An arginine on one strand of the target, a cellulose synthase from Burkholderiales (possibly a single domain of it), meets a strand, a loop and a helix of a 67-residue minibinder. Every structure and binding effect described here is computed, not measured.

Target sequence: MNIIGHIQAFGEKLAVVEQHARGFTRYDCVSENGEPWGTLSKILPGVKLAPGEVLIKTYSENEPFRQPLLDSGLFEDTGRRVPSGFIDLEVWRRRQ

Starting binder: MIKYEKNVGKYYLVIVRDENGDIYLHVYRDKGSEKPKYTIDIDPEEVETEDDMEDFFQMYMKILKAQ

Predicted structure:
Amino acid sequence: MNIIGHIQAFGEKLAVVEQHARGFTRYDCVSENGEPWGTLSKILPGVKLAPGEVLIKTYSENEPFRQPLLDSGLFEDTGRRVPSGFIDLEVWRRRQ
Amino acid sequence: MIKYEKNVGKYYLVIVRDENGDIYLHVYRDKGSEKPKYTIDIDPEEVETEDDMEDFFQMYMKILKAQ
């Protein structure tokens, strides 16, 4: 578990947390108290991603996270979109 | 429906799969609570076995202990 940075969303300062499970990388937003505010990533193993790329949910309850995450400098939007049911997922790259 | 549950410290953790195949980790303050205190989305690929579910519990407990 690694806090990679912070954003301001929902009137809160939220930590962006990077975690690894089963060789997958996931990202979540949590409050200073460790309270989960949202899961940013989506893991679809049938989708090929370059090293450092991740599928990001930007719809519904996740919509308020999009611009603050991009403004933070933690990620860049690659411009690639992947259909998933009725919505598109966005391919972002983790900046190091 | 897959269900995997455990008391961990002062919390009661439940992983469930709904009828649409969506998987959730519910965190309850007490086992008898009607509503979870927190809910976390889990992608199906993250939890294929009971060992995977246990790993997810351990991972999330590190976040909660950071409080």

That arginine is R26. It hydrogen-bonds to the backbone of binder D41, pairs with E46 and lies against F56. Nearby, binder D41 forms a salt bridge with target K57, D43 with target K42, and both E48 and D52 with target R22.

## Step 1: K3L+A66L

K3L+A66L renders the binder more potent in the prediction. Neither position, on strand 1 and in the tail, holds a steady target contact before or after. The gains appear elsewhere: binder I63 meets target V17, L64 meets target P36, and K65 hydrogen-bonds to the backbone of target E32, while Q67 releases target N33. The helix end may be settling differently, though neither change can be credited alone. The pair becomes the baseline.

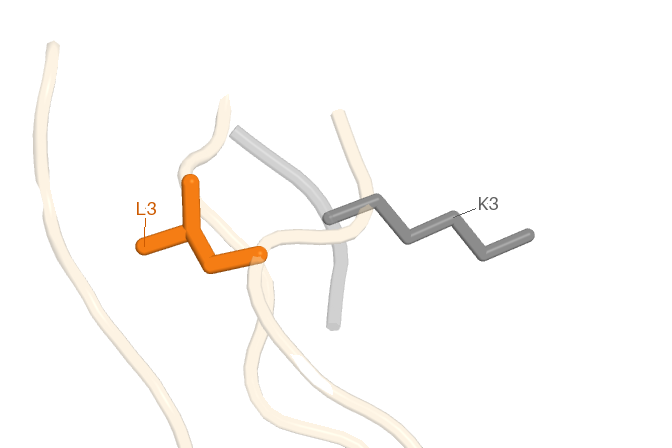
K3L, with the old side chain gray and the new one orange; target residues, blue in close-ups, are too distant to appear here. Only one of the repeated predictions is pictured each time, with dashes for its possible hydrogen bonds; the description keeps to bonds found in a majority of the models.

## Step 2: D43E

It would seem that D43E leaves predicted affinity where it was. The longer loop acid keeps the salt bridge to target K42 and still touches I43, but loses the hydrogen bond to the I43 backbone. New contacts from binder E45 and F56 may compensate. The baseline keeps D43.

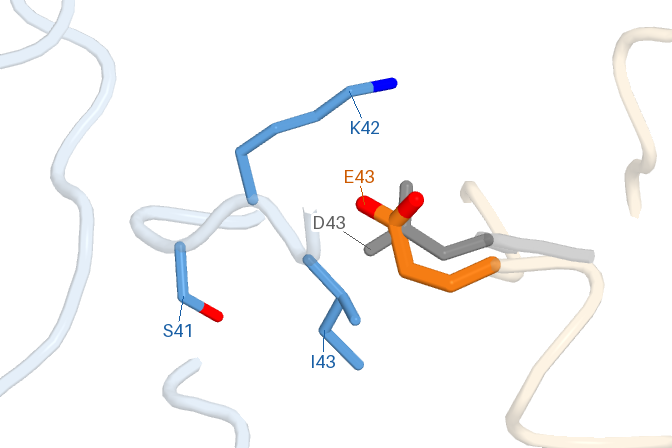
D43E beside target S41, K42 and I43.

## Step 3: L64Q

Comment on L64Q: seems to hurt modelled binding. Leucine on the binder helix rests against target P36, whereas glutamine hydrogen-bonds to the backbone of target G34. Neighbouring K65 loses its hold on the target too. The new bond apparently does not repay these losses, and L64 stays.

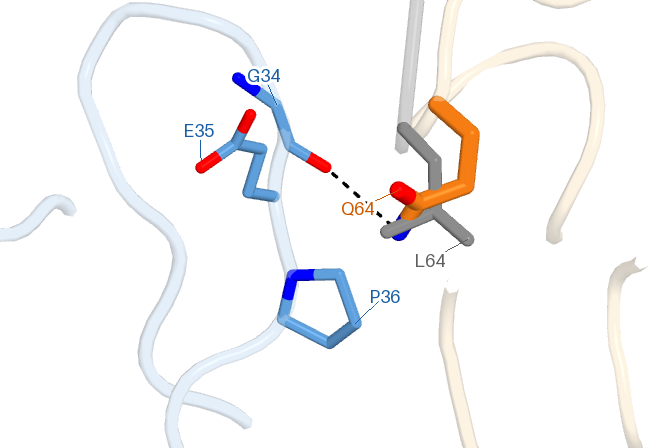
L64Q beside target G34, E35 and P36.

## Step 4: E46D

After E46D, the binder is expected to show a large loss in affinity relative to the baseline. This loop glutamate lies against target R26 and I43 and forms a salt bridge with R26. The variant cannot be placed reliably, so its contacts are unknown. Since aspartate keeps the charge but is one carbon shorter, reach is the likely problem. E46 stays.

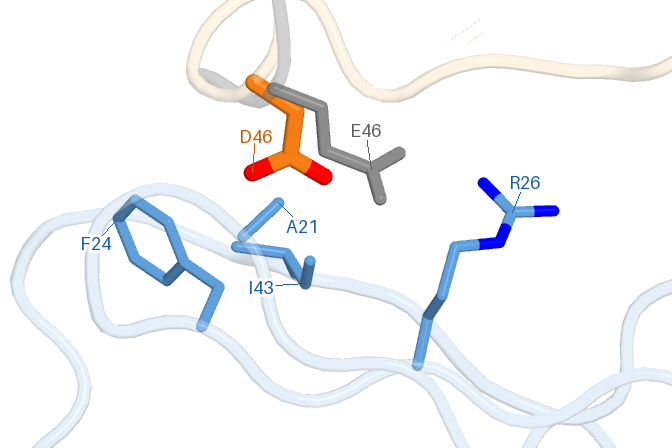
E46D laid onto the earlier design's pose, with target A21, F24, R26 and I43.

## Step 5: E45Q+L64I

E45Q+L64I makes the binder less potent in the model. In the loop, Q45 touches target F24 and P45 just as glutamate does. On the helix, I64 leaves target P36 and only grazes G34, while binder I63 and K65 lose contacts. This points toward the branched isoleucine, without isolating it. Neither change is kept.

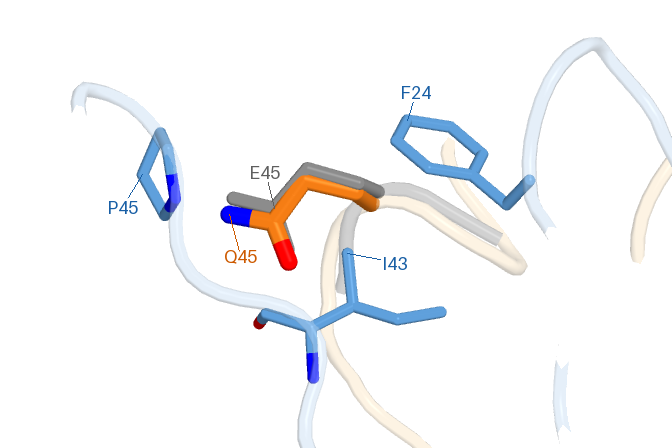
E45Q beside target F24, I43 and P45.

## Step 6: Y60F

Y60F appears to leave computed affinity higher. The helix tyrosine hydrogen-bonds to target Q19, R26 and D28; phenylalanine gives up those bonds and lies against R26 and D28. A hydroxyl must shed water to enter an interface, and its bonds here may not cover that cost. F60 joins the baseline.

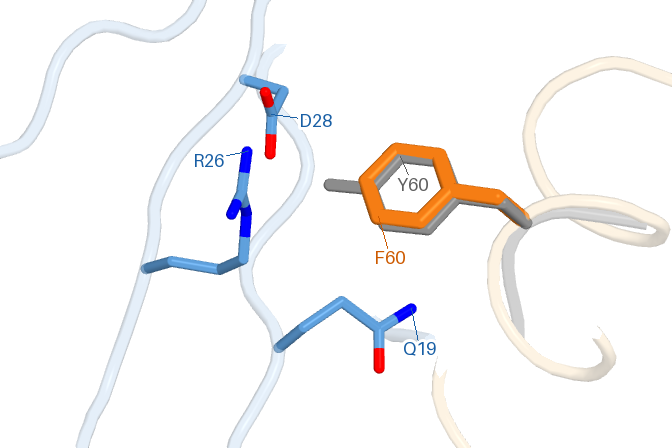
Y60F among target Q19, R26 and D28.

## Step 7: I63V+K65A

Comment on I63V+K65A: seems to weaken predicted binding. The smaller valine on the helix retains target M1 and V30 but no longer reaches V17 or Q19. Alanine in the tail loses the lysine's contacts with target E32 and G34, and binder L64 slips off target P36. Either change could be loosening this end of the binder. The baseline stands.

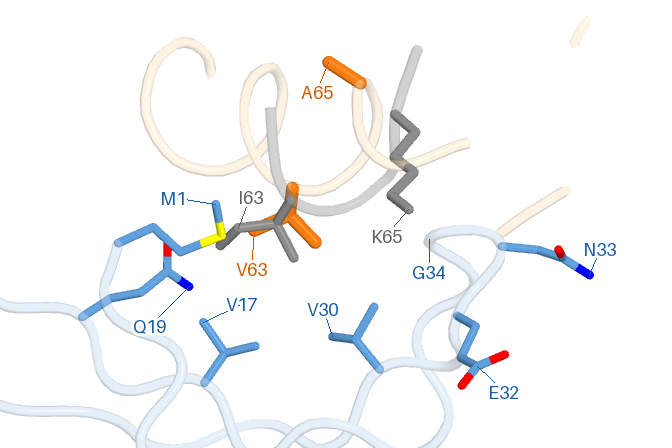
I63V+K65A with target residues including M1, V30, E32 and G34.

## Step 8: E45V+I63V

After E45V+I63V, the binder is predicted to gain affinity over the baseline. V45 keeps the backbone hydrogen bond to target R22 and adds target I43 to its contacts with F24 and P45, a nonpolar patch that should suit valine better than an acid. V63 sheds the same contacts as in step 7, so E45V is the likelier source of the gain, although it is not tested alone. Both changes enter the baseline.

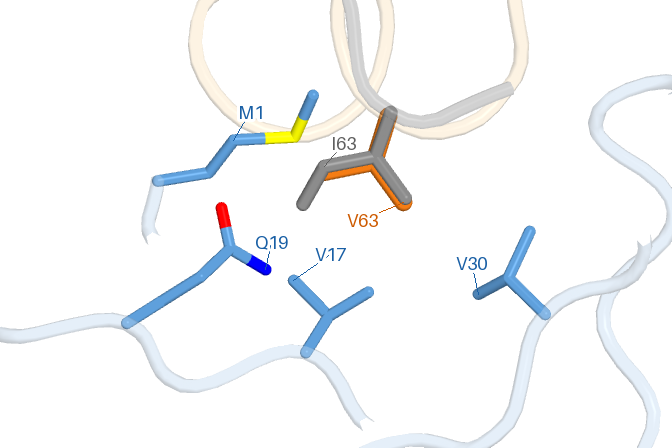
I63V beside target M1, V17, Q19 and V30.

## Step 9: F60R+L64N

F60R+L64N renders the binder neither more nor less potent, as modelled. R60 replaces the ring's packing with a salt bridge to target D28 and a hydrogen bond to Q19, but brings positive charge near R26. N64 trades target P36 for a bond to the G34 backbone. Gains and losses may cancel, and the pair is not carried forward.

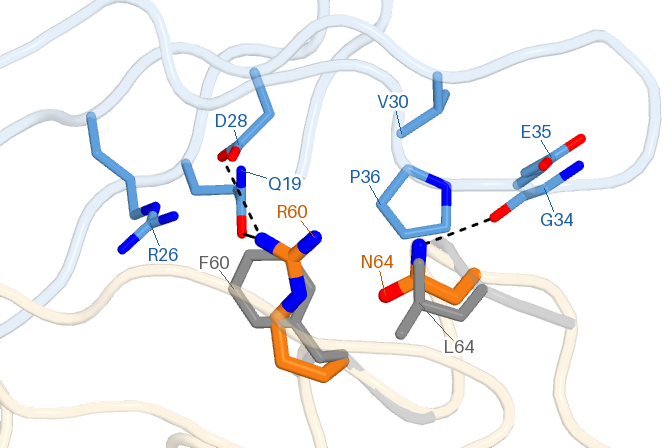
F60R+L64N with target residues including Q19, R26, D28, G34 and P36.

## Step 10: Y38H+I42Y

It would seem that Y38H+I42Y leaves predicted affinity far lower. In the baseline, Y38 on strand 4 covers target E35 and P36, while loop residue I42 only brushes target R26. No dependable complex emerges for the variant. Histidine may cover less, or tyrosine may crowd the loop, but the contacts cannot say. Both are dropped.

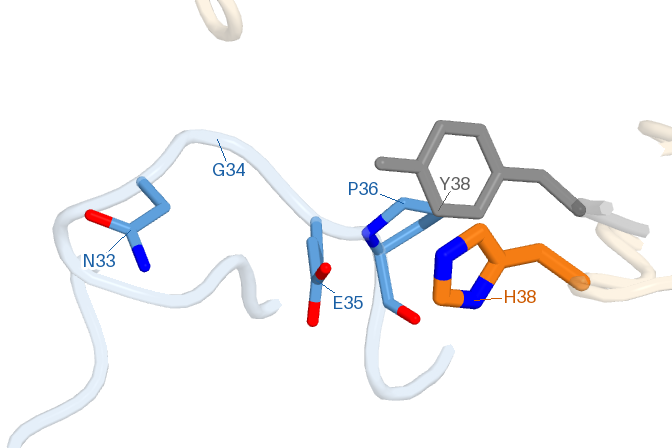
Y38H beside target N33, G34, E35 and P36.

## Step 11: I40V

Comment on I40V: seems not to matter for computed binding. Either side chain reaches target P36 from strand 4, so the extra methyl group looks dispensable. The baseline keeps I40.

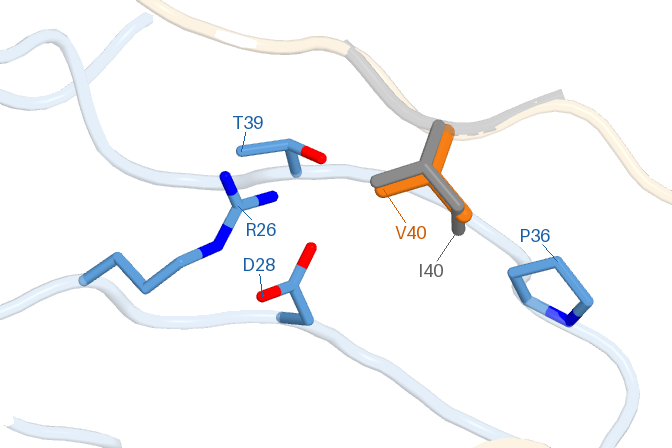
I40V near target R26, D28, P36 and T39.

## Step 12: I40R+D43E

After I40R+D43E, expected affinity falls far below the baseline. Beforehand, I40 touches target P36 and D43 holds target K42 and I43; afterwards, the binding arrangement is uncertain. D43E alone is neutral on the earlier baseline of step 2, so suspicion falls on I40R, which would put a long, positive side chain near target R26. Neither is kept.

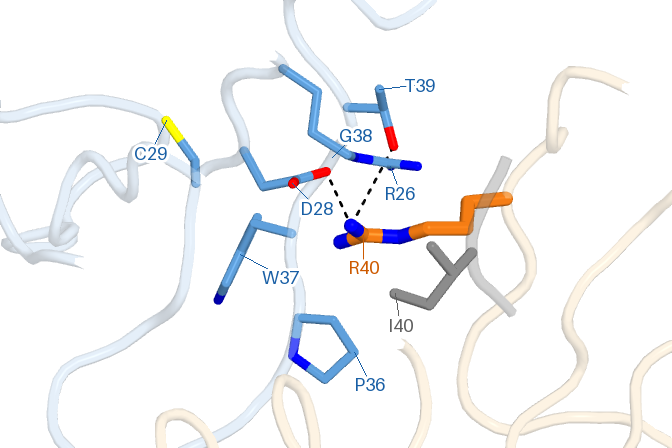
I40R with target residues including R26, D28, P36 and T39.

## Step 13: F60L+L64P

F60L+L64P renders the binder much less potent in the prediction. It removes the ring lying on target R26 and D28 and the leucine on target P36, and no trustworthy pose shows what replaces them. Proline may disrupt the helix, and L60 may fill its space poorly. The baseline is unchanged.

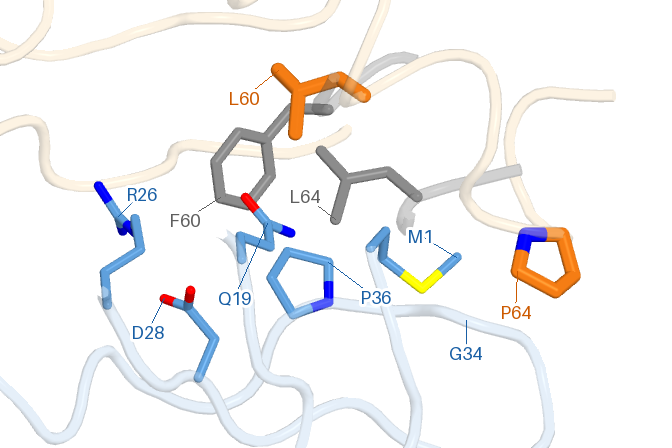
F60L+L64P with target residues including Q19, R26, D28 and P36.

## Step 14: F56M+L64D

F56M+L64D appears to leave modelled affinity much lower. On the helix, M56 scarcely reaches target R26, where phenylalanine offers a flat face. D64 leaves target P36 and merely skims N33 and G34, in an already acidic loop. Binder V45 and K65 also lose their hydrogen bonds to the target. Both changes may contribute, and both are discarded.

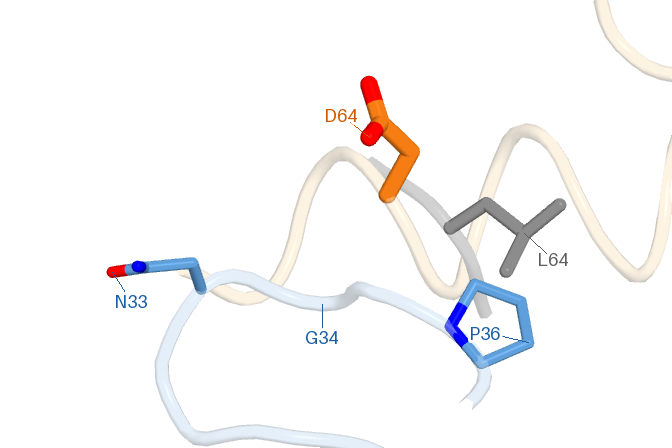
L64D beside target N33, G34 and P36.

## Step 15: I40V+E46W

Comment on I40V+E46W: seems to hurt predicted binding badly. V40 still touches target P36 and is neutral alone, which implicates E46W. Tryptophan abandons target I43 and the R26 salt bridge to lie on A21 and R22, and binder D43 loses its bridge to target K42. As in step 4, the position seems to need an acid that reaches R26. The baseline stands.

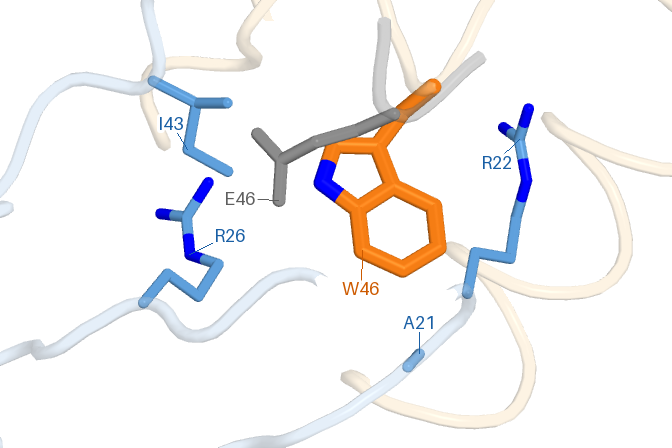
E46W among target A21, R22, R26 and I43.

## Step 16: I40Q+L64Q

After I40Q+L64Q, the binder shows a large computed loss in affinity against the baseline. Both positions exchange target P36 for hydrogen bonds, Q40 to target D28 and Q64 to the G34 backbone. Binder F60 also comes off target R26 and D28, and V45 loses its bond to target R22. L64Q is already unfavorable alone, and I40Q probably adds to the harm. Neither is kept.

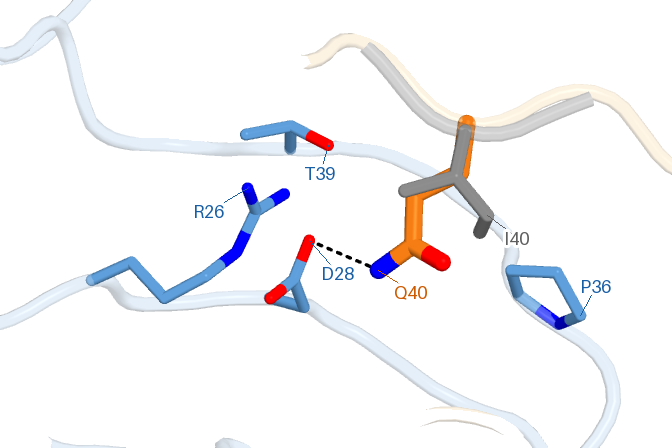
I40Q near target R26, D28, P36 and T39.

## What the target wants

The best design carries K3L+E45V+Y60F+I63V+A66L. It is predicted to bind far better than the start, with a confidently modelled interface.

Final binder: MILYEKNVGKYYLVIVRDENGDIYLHVYRDKGSEKPKYTIDIDPVEVETEDDMEDFFQMFMKVLKLQ

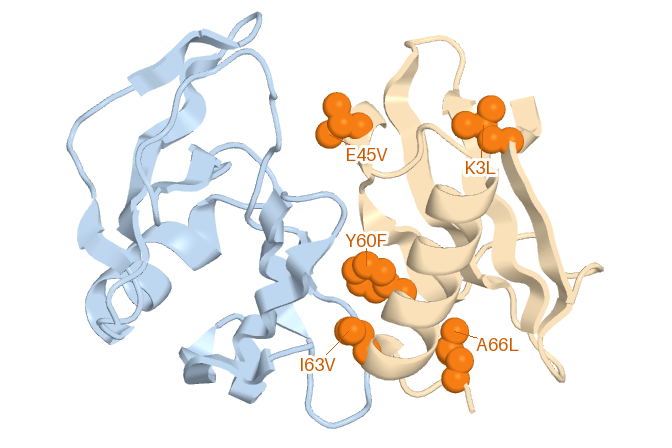
The whole final complex, with the target pale blue, the binder pale orange and side chains that differ from the start as orange spheres.

The predictions favor acids facing the target's basic residues, above all a full-length glutamate at binder position 46 for target R26. Position 43 accepts either acid for target K42. Binder D41, E48 and D52 supply further salt bridges, though they go untested.

Around these charges, the predictions favor nonpolar packing: phenylalanines at 56 and 60 against target R26, probably valine at 45 on target F24, I43 and P45, and Y38, L64 and isoleucine or valine at 40 around target P36. Binder K65 appears worth keeping against the target's E32 backbone.

They disfavor a shorter acid or a bulky aromatic at 46 and, judging from paired changes, arginine or glutamine at 40. No variant replacing L64 comes out ahead, and only asparagine, paired with F60R, breaks even. At the positions tried, giving up packing for a new hydrogen bond brings no predicted gain.